Substitutions in a minibinder against a Leptospira gluconate 2-dehydrogenase subunit 3-like protein

The target was the gluconate 2-dehydrogenase subunit 3-like protein from Leptospira, possibly a single domain of it: MLSISRKSFLALLLFCAGIKSKIRYFYFSDSETKTVAAFSEVVLPITEPGMPNLEEANVMRRLDEELYFVSEEIQEDFHSAVMVLEYLPIFYGHFSFFSNLSREKREELLSLWSETDSDIVRAVVGNLKLLVCLVYYGHKSTWEQISYPGPFGNPPEKWSEARIHYQNLVNGKEI

The starting design was this 77-residue minibinder: SSETITVEIENRGRRYTVTFEPSEEDPSLFRLRIENEDGESGSFLLPISFRRSISRSMLEFLIEIFDRHGFFERKIR

Nothing here was measured; every structure and every effect on binding was computed.

The first mutant had alanine in place of Arg68 and arginine in place of His69, and its predicted recognition of the target was far poorer than that of the starting design, which was the running best. Both original residues sat in the binder's second helix and engaged the target's Glu66: Arg68 formed a salt bridge with it and hydrogen-bonded to its backbone, while His69 lay against it and also hydrogen-bonded to it. The mutant could not be placed reliably on the target, but an arginine one position along was apparently no replacement for that arrangement.

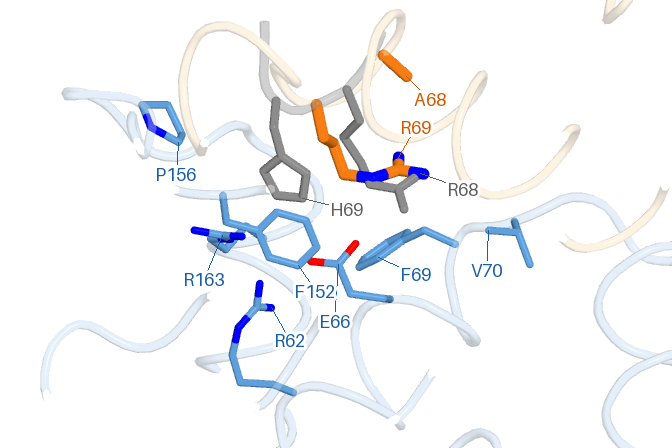
Ala68 and Arg69 laid onto the earlier pose near target Glu66, Phe69 and Phe152, with old side chains in gray, new ones in orange and target residues in blue. Dashes in these pictures mark polar contacts in a single prediction; the text goes by what most predictions agree on, which may be fewer bonds.

The sequence containing alanine in place of Leu46 and valine in place of Glu64 was predicted to bind far more loosely. Leu46, on the binder's fourth strand, had touched target Leu130. Glu64, in the second helix, had rested against target Val70 and Ile74 and hydrogen-bonded to the backbone of target Ser71. Alanine offers less hydrophobic surface and a valine side chain cannot hydrogen-bond, so either could have hurt, though there was no dependable model of the new contacts.

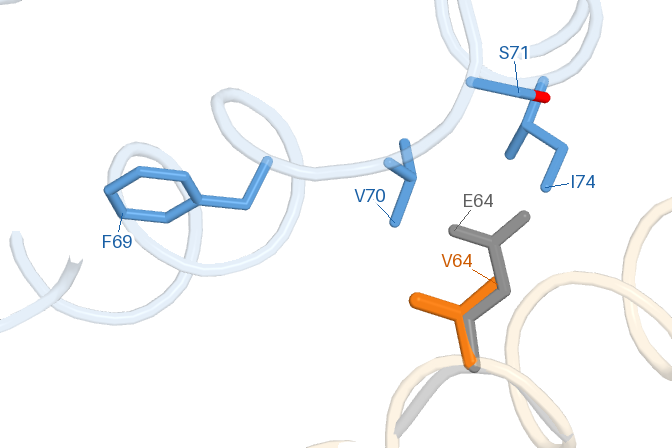
Valine in place of Glu64, overlaid on the earlier pose beside target Val70, Ser71 and Ile74.

Modelled binding after putting isoleucine in place of Phe50 and alanine in place of Glu64 was far weaker. Phe50, in the binder's first helix, had lain against target Lys129 and Leu130. The mutant gave up that aromatic ring together with the carboxylate that reached target Ser71. Its position on the target was uncertain, and the two effects could not be separated.

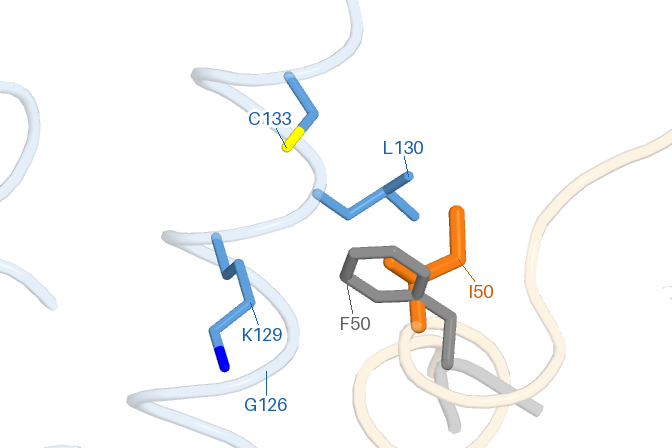
Isoleucine in place of Phe50, overlaid on the earlier pose beside target Lys129 and Leu130.

With asparagine in place of Ser55 and isoleucine in place of Glu64, the design ended up a far weaker binder in the prediction. Ser55, in the loop before the second helix, had hydrogen-bonded to target Asn127 through both backbone and side chain. No trustworthy complex emerged, but asparagine may have fitted that spot poorly, and isoleucine could not have kept the glutamate's polar contact.

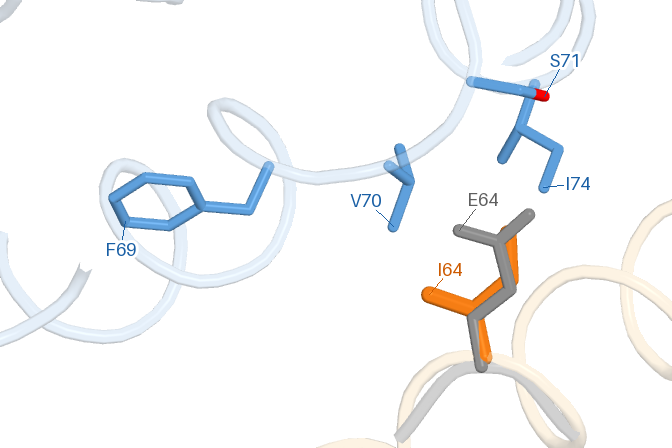
Isoleucine in place of Glu64, set on the earlier pose with target Val70, Ser71 and Ile74.

For alanine in place of Ser53 and arginine in place of Ser55, the computed verdict was weakened binding relative to the running best. Ser53, in the first helix, had sat against target Gly126 and made a backbone hydrogen bond to target Asn127. The new contacts could not be established. Since the binder's backbone came close to the target here, a long arginine may have been hard to accommodate, although the alanine could also have contributed.

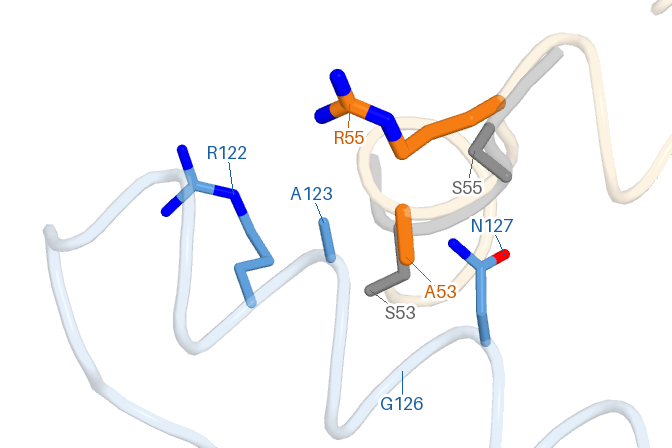
Alanine in place of Ser53 and arginine in place of Ser55, with target Arg122, Gly126 and Asn127.

In the mutant with only valine in place of Glu64, predicted recognition was far poorer than in the running best. It too lacked a reliable pose, but it showed that this substitution was damaging even with Leu46 intact. Valine, alanine and isoleucine at position 64 had all appeared in much poorer mutants, and none of those side chains can accept a hydrogen bond. The link to the backbone of target Ser71 therefore probably mattered more than extra hydrophobic character beside target Val70 and Ile74.

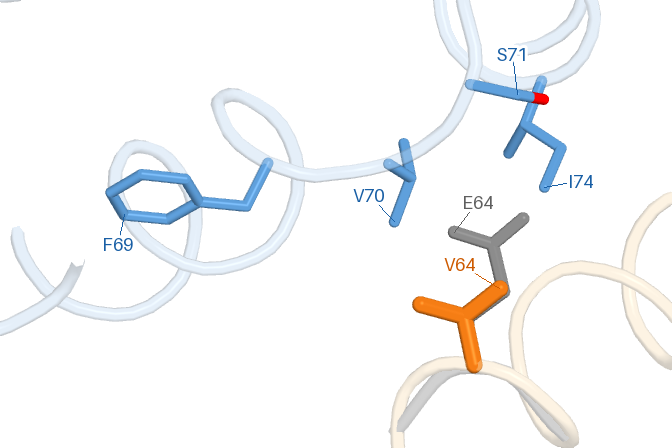
Valine in place of Glu64, set on the earlier pose with target Phe69, Val70, Ser71 and Ile74.

The sequence containing alanine in place of Ile54 and leucine in place of Arg68 was expected to bind far more loosely. The binder's loop residue Ile54 had helped cover target Leu130, and alanine has much less reach. Leucine, meanwhile, lacks the charge that had paired with target Glu66. Without a credible model of the complex, either loss remained a possible cause.

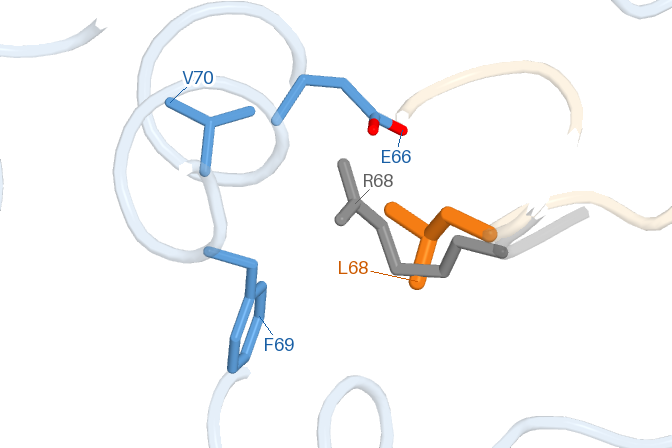
Leucine in place of Arg68, overlaid on the earlier pose near target Glu66, Phe69 and Val70.

Predicted binding after putting leucine in place of Arg68 and tyrosine in place of His69 was far weaker. Both partners of target Glu66 were again replaced, and the binder found no well-defined placement. Every mutant lacking Arg68 had fared much worse, which suggested that its salt bridge was important, though it was never changed alone.

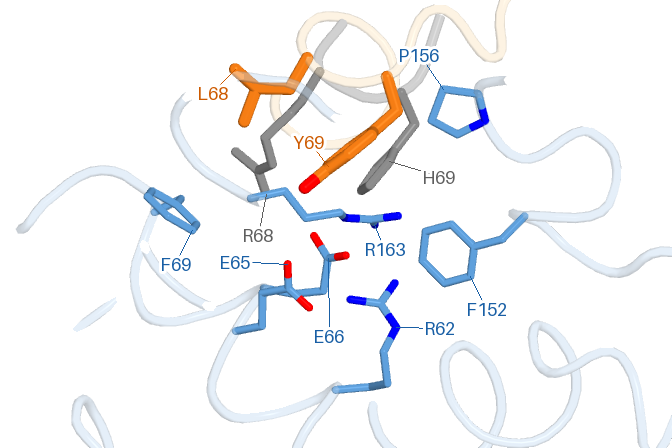
Leucine in place of Arg68 and tyrosine in place of His69, set on the earlier pose near target Glu66, Phe69 and Phe152.

With threonine in place of Ser57, the design became a far stronger predicted binder. Ser57, early in the second helix, had touched target Asp77 and hydrogen-bonded to it. Threonine kept those interactions and also reached target Ile74 and Phe78. Its extra methyl group probably filled hydrophobic space while its hydroxyl continued to satisfy the aspartate. This mutant became the running best.

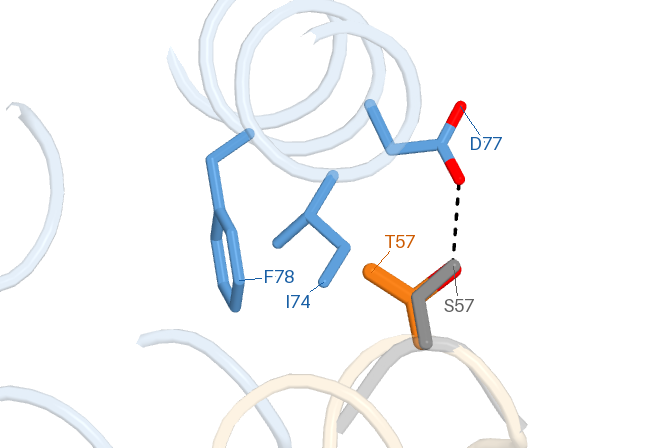
Threonine in place of Ser57, with target Ile74, Asp77 and Phe78.

For methionine in place of Thr57 and leucine in place of Phe71, the prediction was greatly weakened binding relative to the new running best. Methionine still touched target Asp77 and Phe78 but lost the hydrogen bond and the contact with target Ile74. The backbone hydrogen bond from binder Ser53 to target Asn127 also disappeared. Leu71, in the loop after the second helix, met target Phe152 as phenylalanine had, making position 57 the likelier cause.

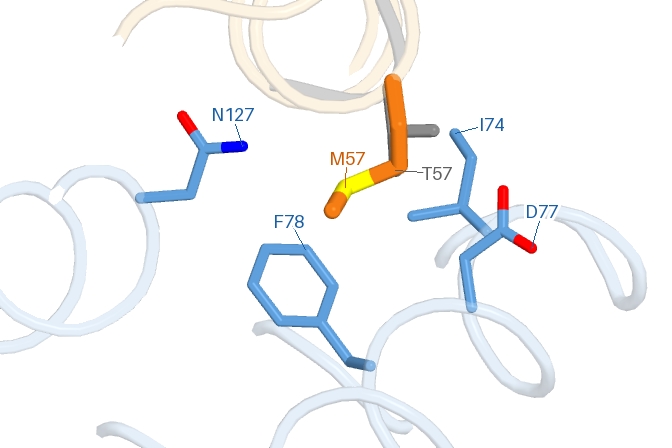
Methionine in place of Thr57, with target Ile74, Asp77, Phe78 and Asn127.

In the mutant with valine in place of Thr57, modelled recognition was far poorer. Valine has nearly the shape of threonine but carries a methyl instead of the hydroxyl. It stayed against target Ile74 and Asp77, yet lost the hydrogen bond to the latter and the contact with target Phe78, and binder Ser53 again lost its bond to target Asn127. Taken with serine and methionine, this implied that the site favored a hydroxyl and a compact hydrophobic branch together.

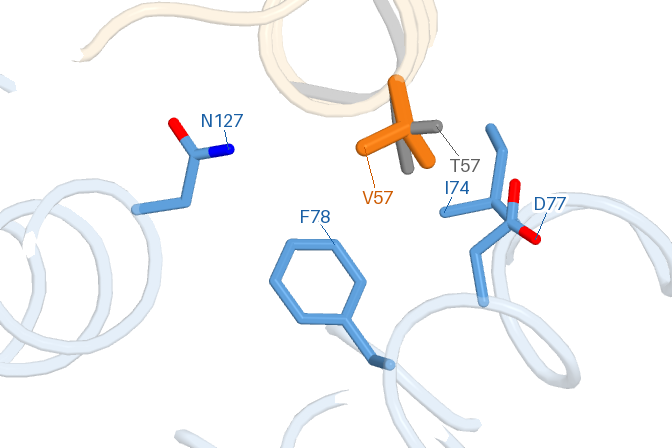
Valine in place of Thr57, with target Ile74, Asp77, Phe78 and Asn127.

The sequence containing valine in place of Phe71 was predicted to bind about as tightly as the running best. The smaller side chain let go of target Phe152 and found no lasting partner. Elsewhere, binder Phe61 and Leu62 gained contact with target Leu134, and binder Glu73 made a backbone hydrogen bond to target Tyr148. Those gains may have offset the loss. The substitution was not carried forward.

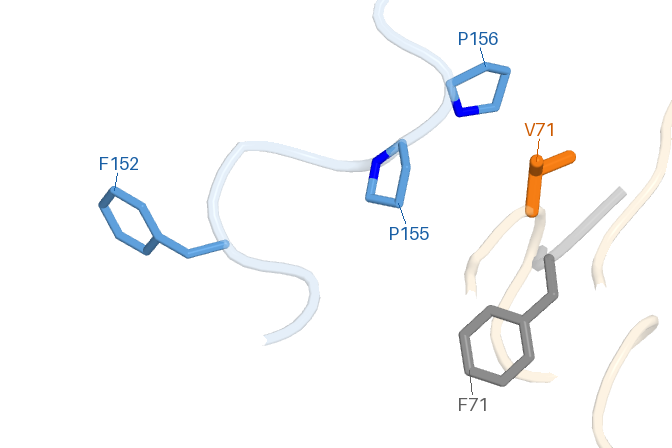
Valine in place of Phe71, with target Phe152, Pro155 and Pro156.

Computed binding after putting leucine in place of Phe44 and glutamate in place of Ser49 was stronger. Phe44, on the fourth strand, had rested on target Leu134, which leucine only grazed. Position 49, in the first helix, had no consistent contact with the target before or after. The contacts did not explain the gain, and neither substitution was tested alone. Both joined Thr57 in the running best.

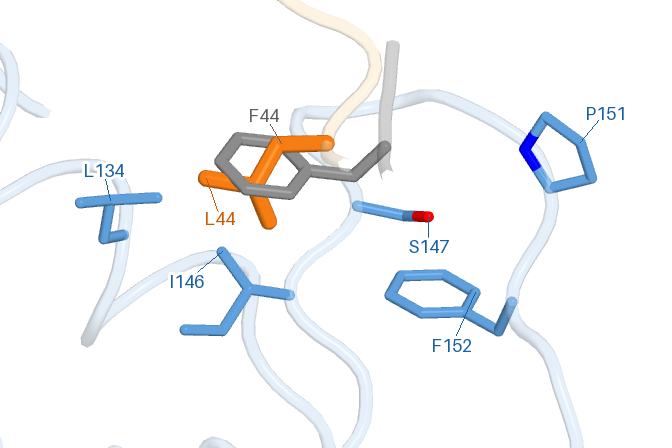
Leucine in place of Phe44, with target Leu134, Pro151 and Phe152.

With isoleucine in place of Phe50, this time alone, the design ended up a weaker predicted binder. Isoleucine retained the contact with target Leu130 but no longer reached target Lys129, and a new contact between binder Leu62 and target Leu134 apparently did not compensate. The broad aromatic ring seemed better suited to spanning the neighboring lysine and leucine, and Phe50 stayed.

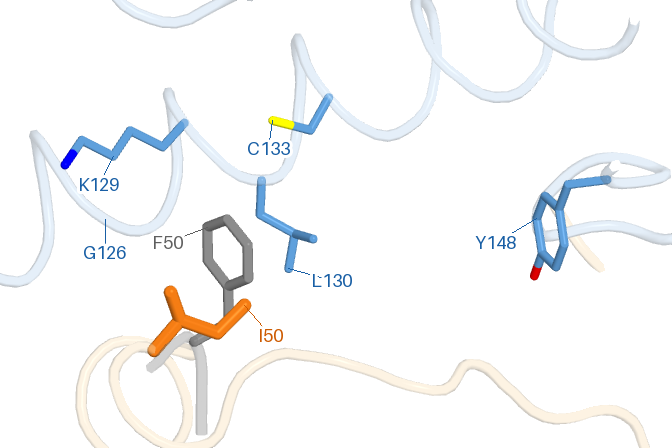
Isoleucine in place of Phe50, with target Lys129, Leu130 and Cys133.

For lysine in place of Glu60 and leucine in place of Arg74, the prediction was improved binding relative to the running best. Glu60, in the second helix, had leaned on target Ile74 and, in the starting design, had sat near the like-charged target Glu73. Lysine kept the packing and formed a salt bridge with that glutamate. On the binder's fifth strand, Arg74 had made no stable contact, whereas leucine settled against target Tyr137, Gly138 and Tyr148. The binder also shifted, bringing its Phe61 and Leu62 onto target Leu134 and its Ile76 onto target Cys133. Charge pairing and added hydrophobic contact were both plausible contributors, and both substitutions were kept.

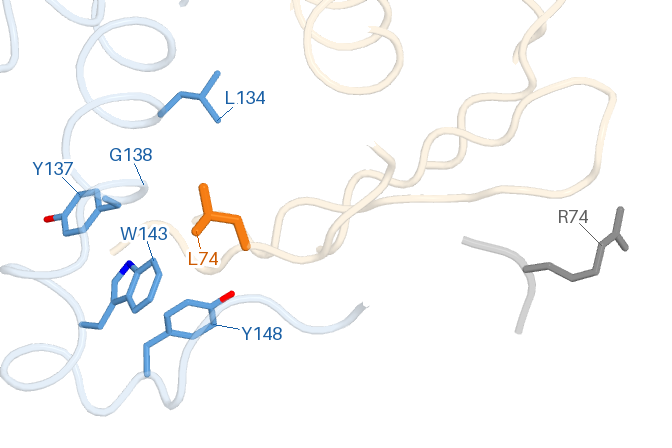
Leucine in place of Arg74 near target Tyr137, Gly138 and Tyr148, with the earlier binder laid onto the new pose.

That mutant was the best overall, carrying Leu44, Glu49, Thr57, Lys60 and Leu74. It was predicted to bind far better than the starting design, with a confidently modelled interface.

Its sequence was: SSETITVEIENRGRRYTVTFEPSEEDPSLFRLRIENEDGESGSLLLPIEFRRSISRTMLKFLIEIFDRHGFFELKIR

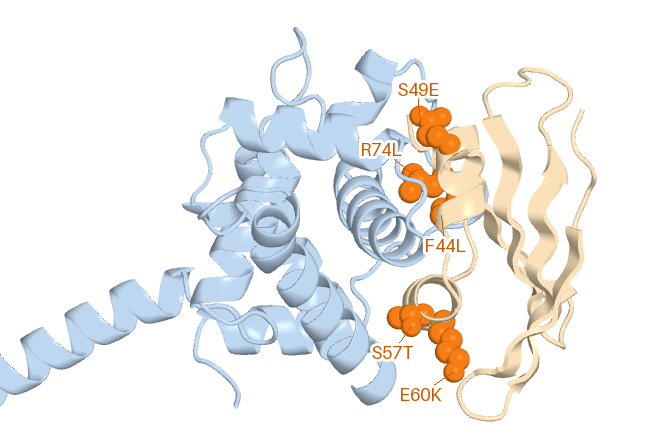
The whole final complex, with the target in pale blue, the binder in pale orange and side chains that differ from the start as orange spheres.

The predictions favored an interface built around the binder's second helix, with the large hydrophobic Met58 and Phe61 covering the patch around target Phe78 and Leu131, although neither was varied. Around them, the preferred binder residues were threonine at 57 for target Asp77 and its hydrophobic neighbors, glutamate at 64 for the backbone of target Ser71, and an aromatic ring at 50 across target Lys129 and Leu130. Evidence from paired substitutions also supported Arg68 and His69 against target Glu66, small serines at 53 and 55 beside target Asn127, a positive charge at 60 facing target Glu73, and leucine at 74 against target Tyr137 and Tyr148. Binder Leu44 and Glu49 were favored together for no evident reason, and position 71 tolerated valine. The predictions argued against aliphatic replacements at binder positions 57, 64 and 68, where hydrogen bonds to the target appeared worth keeping, and against giving up the ring at 50.